The target is a CbiX/SirB N-terminal domain-containing protein from Staphylococcus.

Target sequence: MNGNIIVAHGMRHGRQNQALEAFISELVKDDIHPYDIAFLESEHQDLETVMTTLIQSGVDPFNIVPLLLFSAMHYLKELPNLVHDLKRRYPHIKVEVR

Starting binder sequence: DLSAEEQFVVLLYLLKHALERYGAPEELRKDAQELIDAYQNGEFVIDPETRKTFRAFADWLAERGKGTRLAEKVYSLLNQ

Folding the sequences together gives this model.
């Protein structure tokens, strides 16, 4: 069961994240495969939380699609490290960052 | 709410992914990546050539019945 995760980073309070999530969701909602959206600096919708829930539901492999607006570009270098830490915790999952 | 530039950039990331997923010609996929690289370097501009490139992405998807919401959003933004 394939996991497709769009990884974004909000700018400002949760309101900007909600607008971005709504915009992305509308654009992908009729895709054959559902997308989940994670935010790099969110308390409740961060990549670790989203992936952990999906892993525990039996999802594997994962495709991670970065979508970082300008204010969040510094996270492009850190995303592989976050994925690495998750693969250390769950060594059997397959993850591709696209 | 997202600015027009932000909407184009979100579309760009999603279009690049869709073009890859649906097997677009290498030239189109390379064009999308070059625009993403330009954005990441602070060089992204919505000029007439960039708008033409977005239309080409949308046209390729629309001709194949793929990414319909993406293509329609591109057309909508280009008509503003």
């Amino acid at each position: 069961m394939n996991g497709n995760i769009i990884v974004a980073h909000g700018m400002r309070h949760g309101r900007q994240n909600q607008a971005l999530e709504a915009f992305i969701s509308e654009l992908v909602k009729d895709d054959i495969h559902p997308y989940d959206i994670a935010f790099l600096e969110s308390e409740h919708q961060d990549l670790e939380t989203v992936m952990t829930t999906l892993i525990q539901s039996g999802v594997d492999p994962f495709n991670i699609v970065p979508l970082l607006l300008f204010s969040a570009m510094h996270y492009l270098k850190e995303l592989p490290n976050l994925v690495h830490d998750l693969k250390r915790r769950y060594p059997h999952i397959k993850v591709e960052v696209r | 709410d997202l600015s027009a530039e932000e909407q184009f950039v979100v579309l760009l990331y999603l279009l690049k992914h869709a073009l890859e997923r649906y097997g677009a010609p290498e030239e189109l996929r390379k064009d999308a990546q070059e625009l993403i690289d330009a954005y990441q370097n602070g060089e992204f501009v919505i000029d007439p050539e960039t708008r033409k490139t977005f239309r080409a992405f949308a046209d390729w998807l629309a001709e194949r019945g793929k990414g319909t919401r993406l293509a329609e959003k591109v057309y909508s933004l280009l008509n503003q």

All structures and binding effects described here are computed predictions, not bench measurements.

## Trial 1

The binder's Leu14, in helix 1, rests on target Leu27, Val28 and Leu67, and its Gln40, in helix 2, on target Met73 and Leu76. What do the swaps L14V and Q40H do?

They give a poorer predicted binder than the starting design, which remains the reference, the best so far. Val14 keeps only target Leu27, and His40 only Met73. Lost hydrophobic packing is a likely cause.

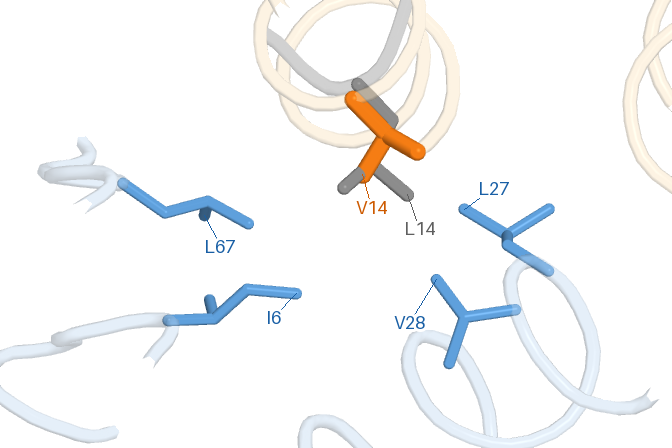
L14V beside target Leu27, Val28 and Leu67, with the old side chain gray, the new one orange and target residues blue. These views use one predicted model apiece and draw its polar contacts as dashes; the text goes by what most predictions agree on, which may be fewer bonds.

## Trial 2

Binder Arg21, in helix 1, forms a salt bridge with target Asp31 and touches His33. Binder Tyr39, in helix 2, lies against target Leu69, Phe70 and Met73 and hydrogen-bonds to Phe70's backbone. How do R21T and Y39H fare?

The pair is superior by the score and enters the reference. Thr21 merely grazes target Arg98, while His39 touches target Leu69 and hydrogen-bonds to its backbone. The smaller ring may suit this loop, but neither swap can take sole credit.

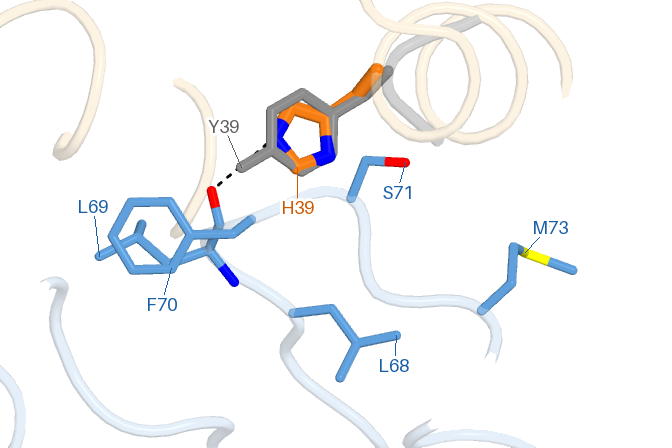
Y39H beside target Leu69, Phe70 and Met73.

## Trial 3

Next to the binder's Thr21, with its faint contact, Tyr22 hydrogen-bonds to target Asp31. What follows from T21S and Y22M?

The result is a poorer predicted binder. Ser21 finds no lasting partner, and Met22 just brushes target Ile32. Methionine has no hydroxyl to offer the aspartate, which may explain the decline.

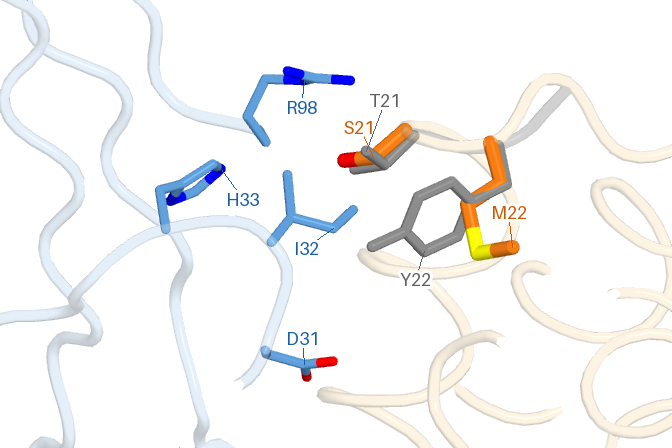
Y22M and T21S near target Asp31, Ile32 and Arg98.

## Trial 4

Binder Leu14 has its three hydrophobic partners, while Lys66, in a binder loop, skims target Ile32. Do the conservative swaps L14I and K66R matter?

They do: the design is inferior by the score. Ile14 keeps all three partners and adds target Ile24, while Arg66 has no stable contact. These contacts leave the loss unexplained.

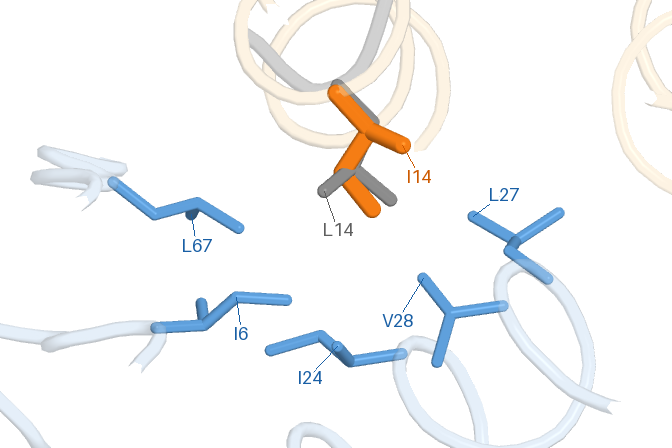
L14I among target Ile24, Leu27, Val28 and Leu67.

## Trial 5

In binder helix 1, Tyr13 covers target Pro66, Leu67 and Leu68, and Tyr22 bonds to target Asp31. What happens with Y13L and Y22F?

This is a poorer predicted binder. Leu13 reaches only target Leu67, and Phe22 trades the hydrogen bond for packing on target Ile32. Both the broad ring at 13 and the hydroxyl at 22 may be useful.

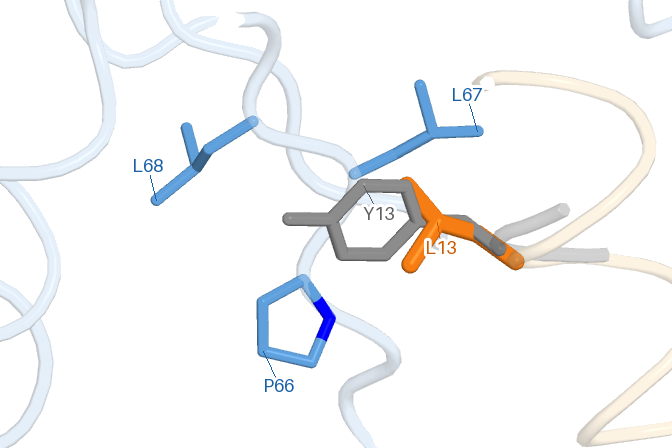
Y13L beside target Pro66, Leu67 and Leu68.

## Trial 6

Binder Val10, in helix 1, meets target Phe23 and Leu67, and Lys73, in helix 4, meets target Phe23 and Leu27. The binder's loop residue Ser3 is free, and its Gln40 now only skirts the target around Phe70. What about S3D, V10I, Q40E and K73R?

Together they are inferior by the score. Ile10 adds target Leu20, Arg73 keeps the same partners, and the two acids contribute almost no contact. Binder Leu2 loses target Leu20 and binder His39 loses its hydrogen bond, perhaps outweighing the gain.

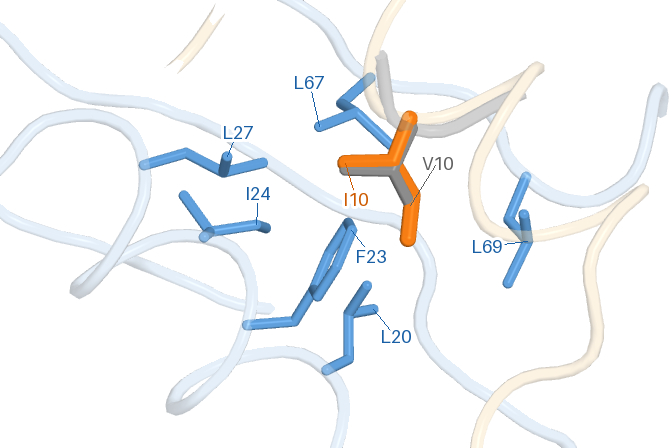
V10I near target Leu20, Phe23 and Leu67.

## Trial 7

Binder Arg69, in helix 4, forms salt bridges with target Glu26 and Asp30 and lies along Leu27 and Lys29. Binder His39 bonds to target Leu69's backbone. Where do H39W and R69T lead?

They lead to a poorer predicted binder. Trp39 bonds to target Leu68's backbone instead. Thr69 keeps target Leu27 and hydrogen-bonds to Asp30, but a neutral side chain cannot form salt bridges, a plausible cost.

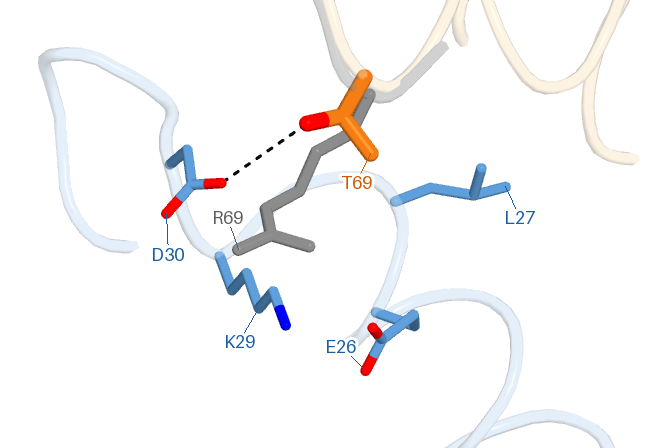
R69T near target Glu26, Leu27 and Asp30.

## Trial 8

Binder Val9, in helix 1, and His39 both touch target Leu69, while binder Tyr13 and Leu14 share target Leu67. What comes of V9I, Y13W, L14D and H39E?

The design is far inferior by the score. It docks differently, with Trp13 on target Tyr75, Asp14 on target Leu68, and Ile9 and Glu39 disengaged. Placing a charge at 14, among hydrophobic partners, probably disfavors the original arrangement.

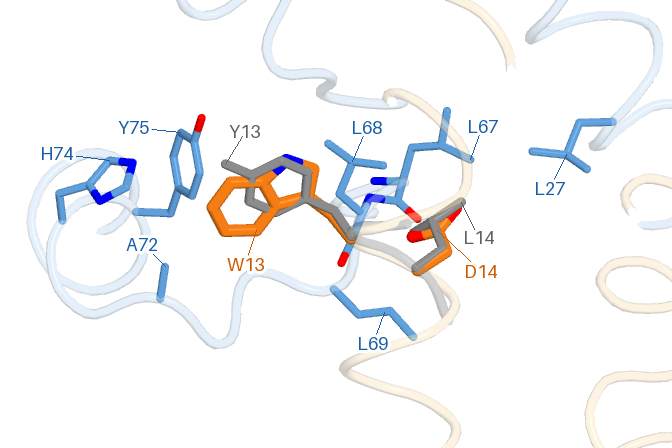
Y13W and L14D near target Leu68 and Tyr75, with the old binder laid onto the new pose.

## Trial 9

In binder helix 1, Glu6 grazes target Met11 and Leu69, and Glu20 forms a salt bridge with target Arg98. How does the design take E6Y and E20L?

It becomes a poorer predicted binder. Tyr6 settles on target Leu69, but Leu20 has no steady partner. Binder Leu2 and Val10 also shed contacts, so the new ring may be displacing its neighbors.

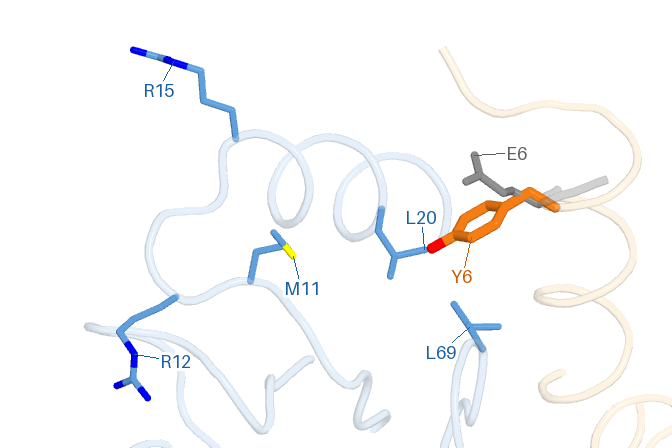
E6Y near target Met11 and Leu69.

## Trial 10

Binder Val9, Tyr13 and His39 line the target from Pro66 to Leu69, with binder Gln40 at the fringe. What is the effect of V9Y, Y13F, H39L and Q40L?

By the score, the design is inferior. Tyr9 covers target Leu69 and Phe70, Phe13 covers Leu67 and Leu69, and Leu40 finds Tyr75. Leu39 hardly makes contact and cannot supply histidine's hydrogen bond, which the added hydrophobic packing may fail to replace.

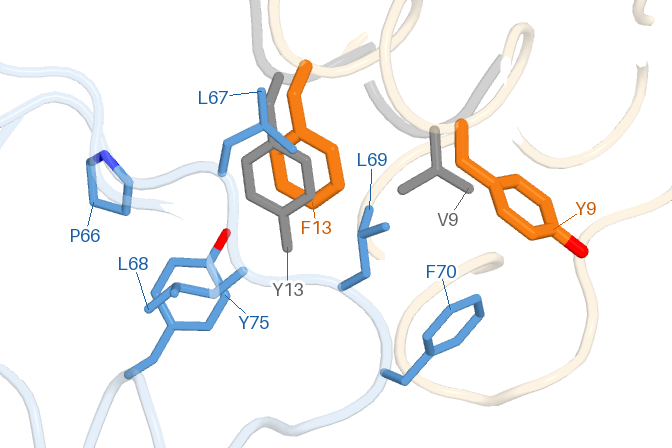
Y13F and V9Y near target Leu67, Leu69 and Phe70.

## Trial 11

Binder Val10 sits on target Phe23 and Leu67, and its neighbor Leu11 on target Leu27. What happens when V10A and L11G shrink both?

The design is about level by the score, and the reference stays. Ala10 retains both partners, while Gly11 only brushes target Phe23. Bulk seems dispensable at these positions.

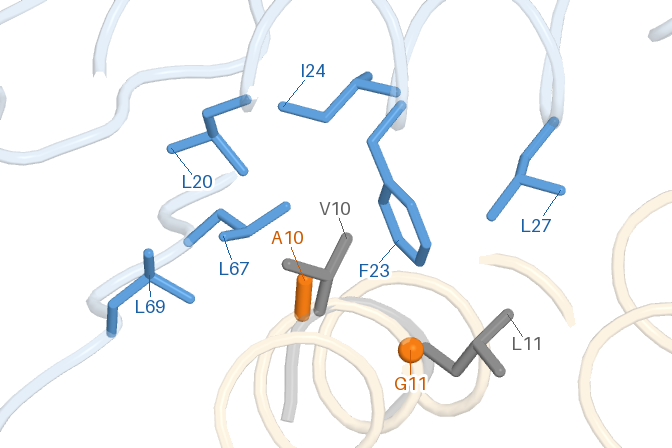
V10A and L11G near target Phe23, Leu27 and Leu67.

## Trial 12

Binder Tyr13 spans target Pro66 to Leu68, and binder Arg69 pairs with target Glu26 and Asp30. What do Y13Q and R69A bring?

They make a much poorer predicted binder. Gln13 touches target Leu67 and bonds to Leu68's backbone. Ala69 stays near target Leu27 and Lys29, with a backbone hydrogen bond to Asp30. These bonds apparently cannot replace a ring and two salt bridges.

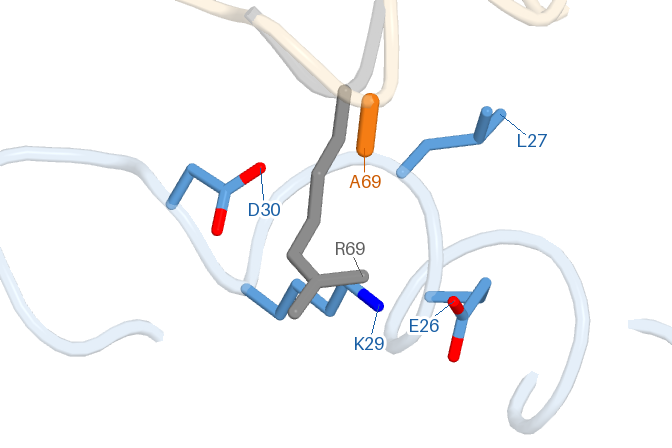
R69A near target Glu26, Leu27, Lys29 and Asp30.

## Trial 13

Take the binder's same Tyr13 and Arg69, along with its lightly engaged Glu6 and Gln40. How do E6S, Y13L, Q40D and R69L compare with the reference?

They are far inferior by the score. Ser6 skims target Phe70, Asp40 meets Met73, and Leu13 holds only Leu67. Leu69 lies on target Leu27, Lys29 and Asp30, suggesting that packing without charge is not enough here.

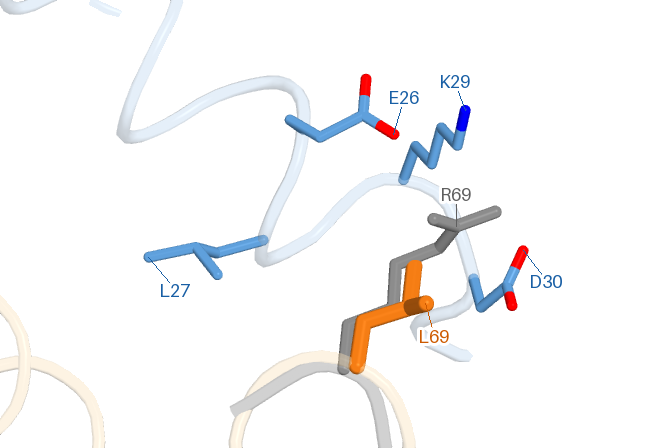
R69L near target Glu26, Leu27, Lys29 and Asp30.

## Trial 14

Leu2, in the binder's opening loop, nestles against target Met11, Ala19, Leu20 and Phe23. Binder Val9 and His39 share target Leu69, and binder Thr21 grazes target Arg98. What about L2Y, V9H, T21Q and H39F?

A much poorer predicted binder results. Tyr2 keeps target Leu20 and Phe23 and bonds to Leu20's backbone, His9 keeps target Leu69, and Gln21 bonds to target Asn4. Phe39 disengages, and binder Tyr22 loses its hydrogen bond. Those losses may contribute, though no swap is isolated.

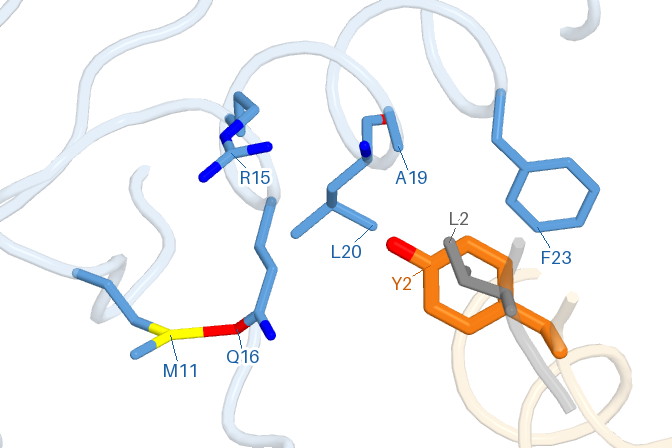
L2Y near target Met11, Ala19, Leu20 and Phe23.

## Trial 15

Binder His17, in helix 1, hydrogen-bonds to target Tyr35 and packs against it and Val65, while binder Glu6 barely reaches the target. What do E6D and H17W change?

This design is far inferior by the score. Asp6 remains marginal, and Trp17 keeps target Val65 but exchanges Tyr35 for Ile32. The larger ring probably cannot reproduce histidine's bonding geometry.

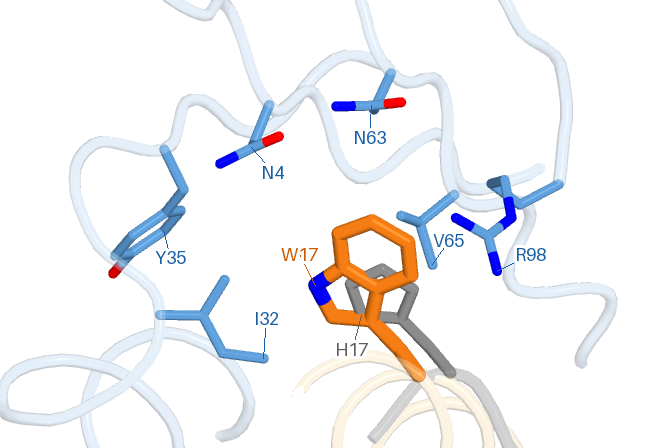
H17W near target Ile32, Tyr35 and Val65.

## Trial 16

Consider again the binder's Tyr13 on the target strand and Arg69 at the two acids, plus its marginal Gln40 and its Lys73 on target Phe23 and Leu27. How do Y13Q, Q40E, R69A and K73R fare?

They yield a much poorer predicted binder. Gln13 bonds to target Leu68's backbone, Glu40 touches nothing steadily, and Ala69 forms no salt bridge. Arg73 keeps lysine's partners without reaching the acids, so it seems no substitute for Arg69.

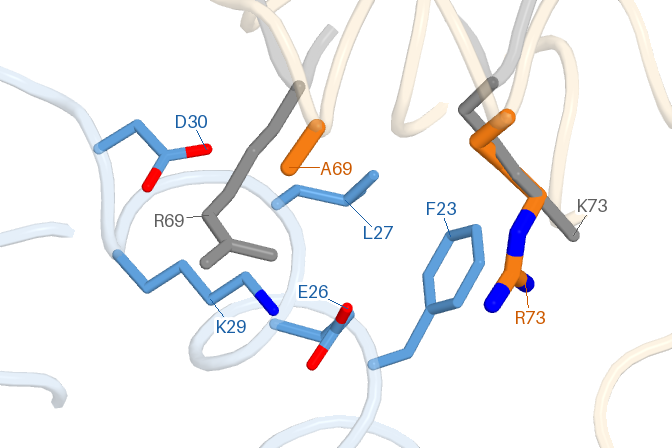
R69A and K73R near target Phe23, Glu26, Leu27 and Asp30.

## Trial 17

Binder Leu14 lies among target Leu27, Val28 and Leu67, and binder Gln40 skirts the loop around target Phe70. What follows from L14F and Q40G?

The score rates the design far inferior. Phe14 gains target Ile6 and Ile24 but loses Leu67, and Gly40 has no stable contact. This site may prefer leucine's particular shape, and glycine may also loosen helix 2.

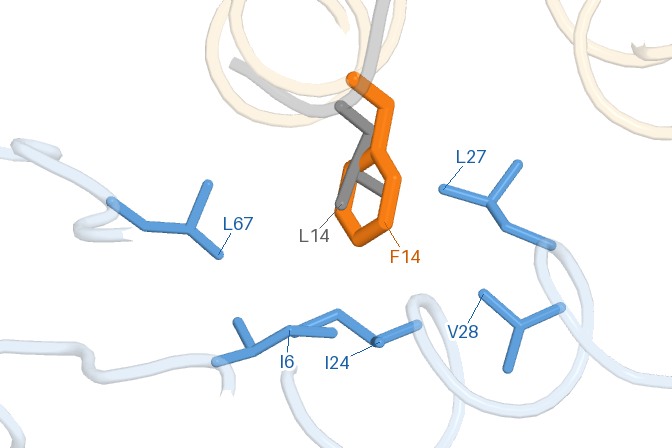
L14F among target Ile6, Ile24, Leu27, Val28 and Leu67.

## Trial 18

Binder Glu20 pairs with target Arg98, which binder Thr21 grazes. The binder's Pro48, in helix 3, and Gly67, in a loop, have no steady partners. What do E20L, T21R, P48G and G67M do?

The design is a better predicted binder and becomes the reference. Leu20 packs against target Arg98, Arg21 bonds to target Asn4 and touches His33, and Met67 meets target Asp31, while Gly48 stays clear. The wider contact may help, but the credit is shared: E20L also appeared in the unsuccessful trial 9.

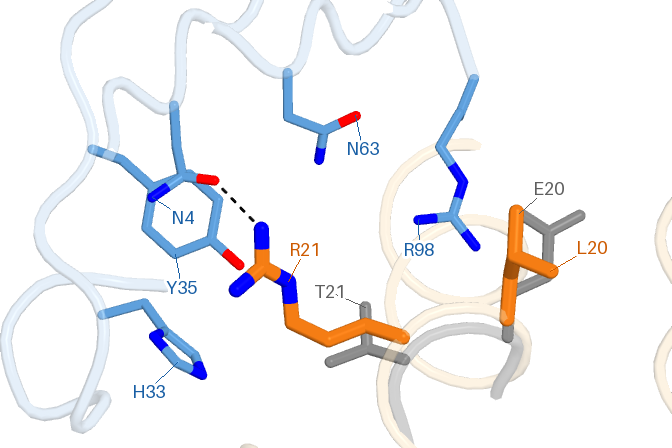
T21R and E20L near target Asn4, His33 and Arg98.

## What the target wants

Trial 18 gives the best design overall, a better predicted binder than the start. It carries E20L, Y39H, P48G and G67M, with position 21 back to arginine.

Final binder sequence: DLSAEEQFVVLLYLLKHALLRYGAPEELRKDAQELIDAHQNGEFVIDGETRKTFRAFADWLAERGKMTRLAEKVYSLLNQ

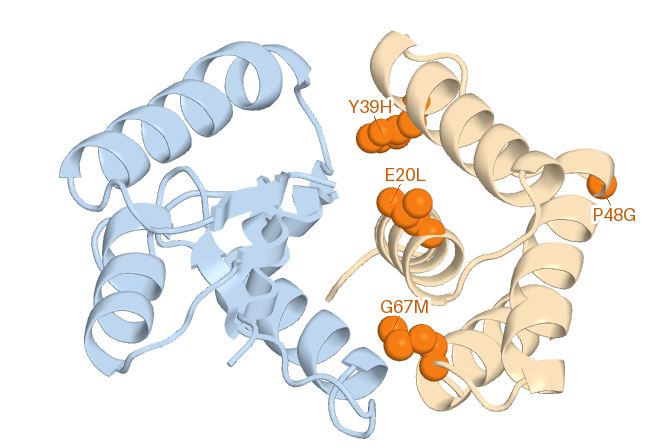
The final complex, with the target pale blue, the binder pale orange and side chains that differ from the start as orange spheres.

Every trial combined swaps, so single-position lessons are inferences. The predictions favor a hydrophobic center, with binder Leu14 on target Leu27, Val28 and Leu67, binder Tyr13 across target Leu67 and Leu68, and binder Leu2 beside target Phe23. Binder positions 10 and 11 tolerate smaller residues.

Around that center, they favor well-placed polar groups on the binder: His17 for target Tyr35, Tyr22 for target Asp31, His39 for target Leu69's backbone, and a long, positive Arg69 for target Glu26 and Asp30. The binder's Leu20, Arg21 and Met67 extend the edge as a group.

The predictions argue against charge or a different shape at binder position 14, a bulkier ring at 17, and losing the tyrosines at 13 and 22 or the positive charge at 69. Added hydrophobic contact does not, by itself, promise a better predicted binder.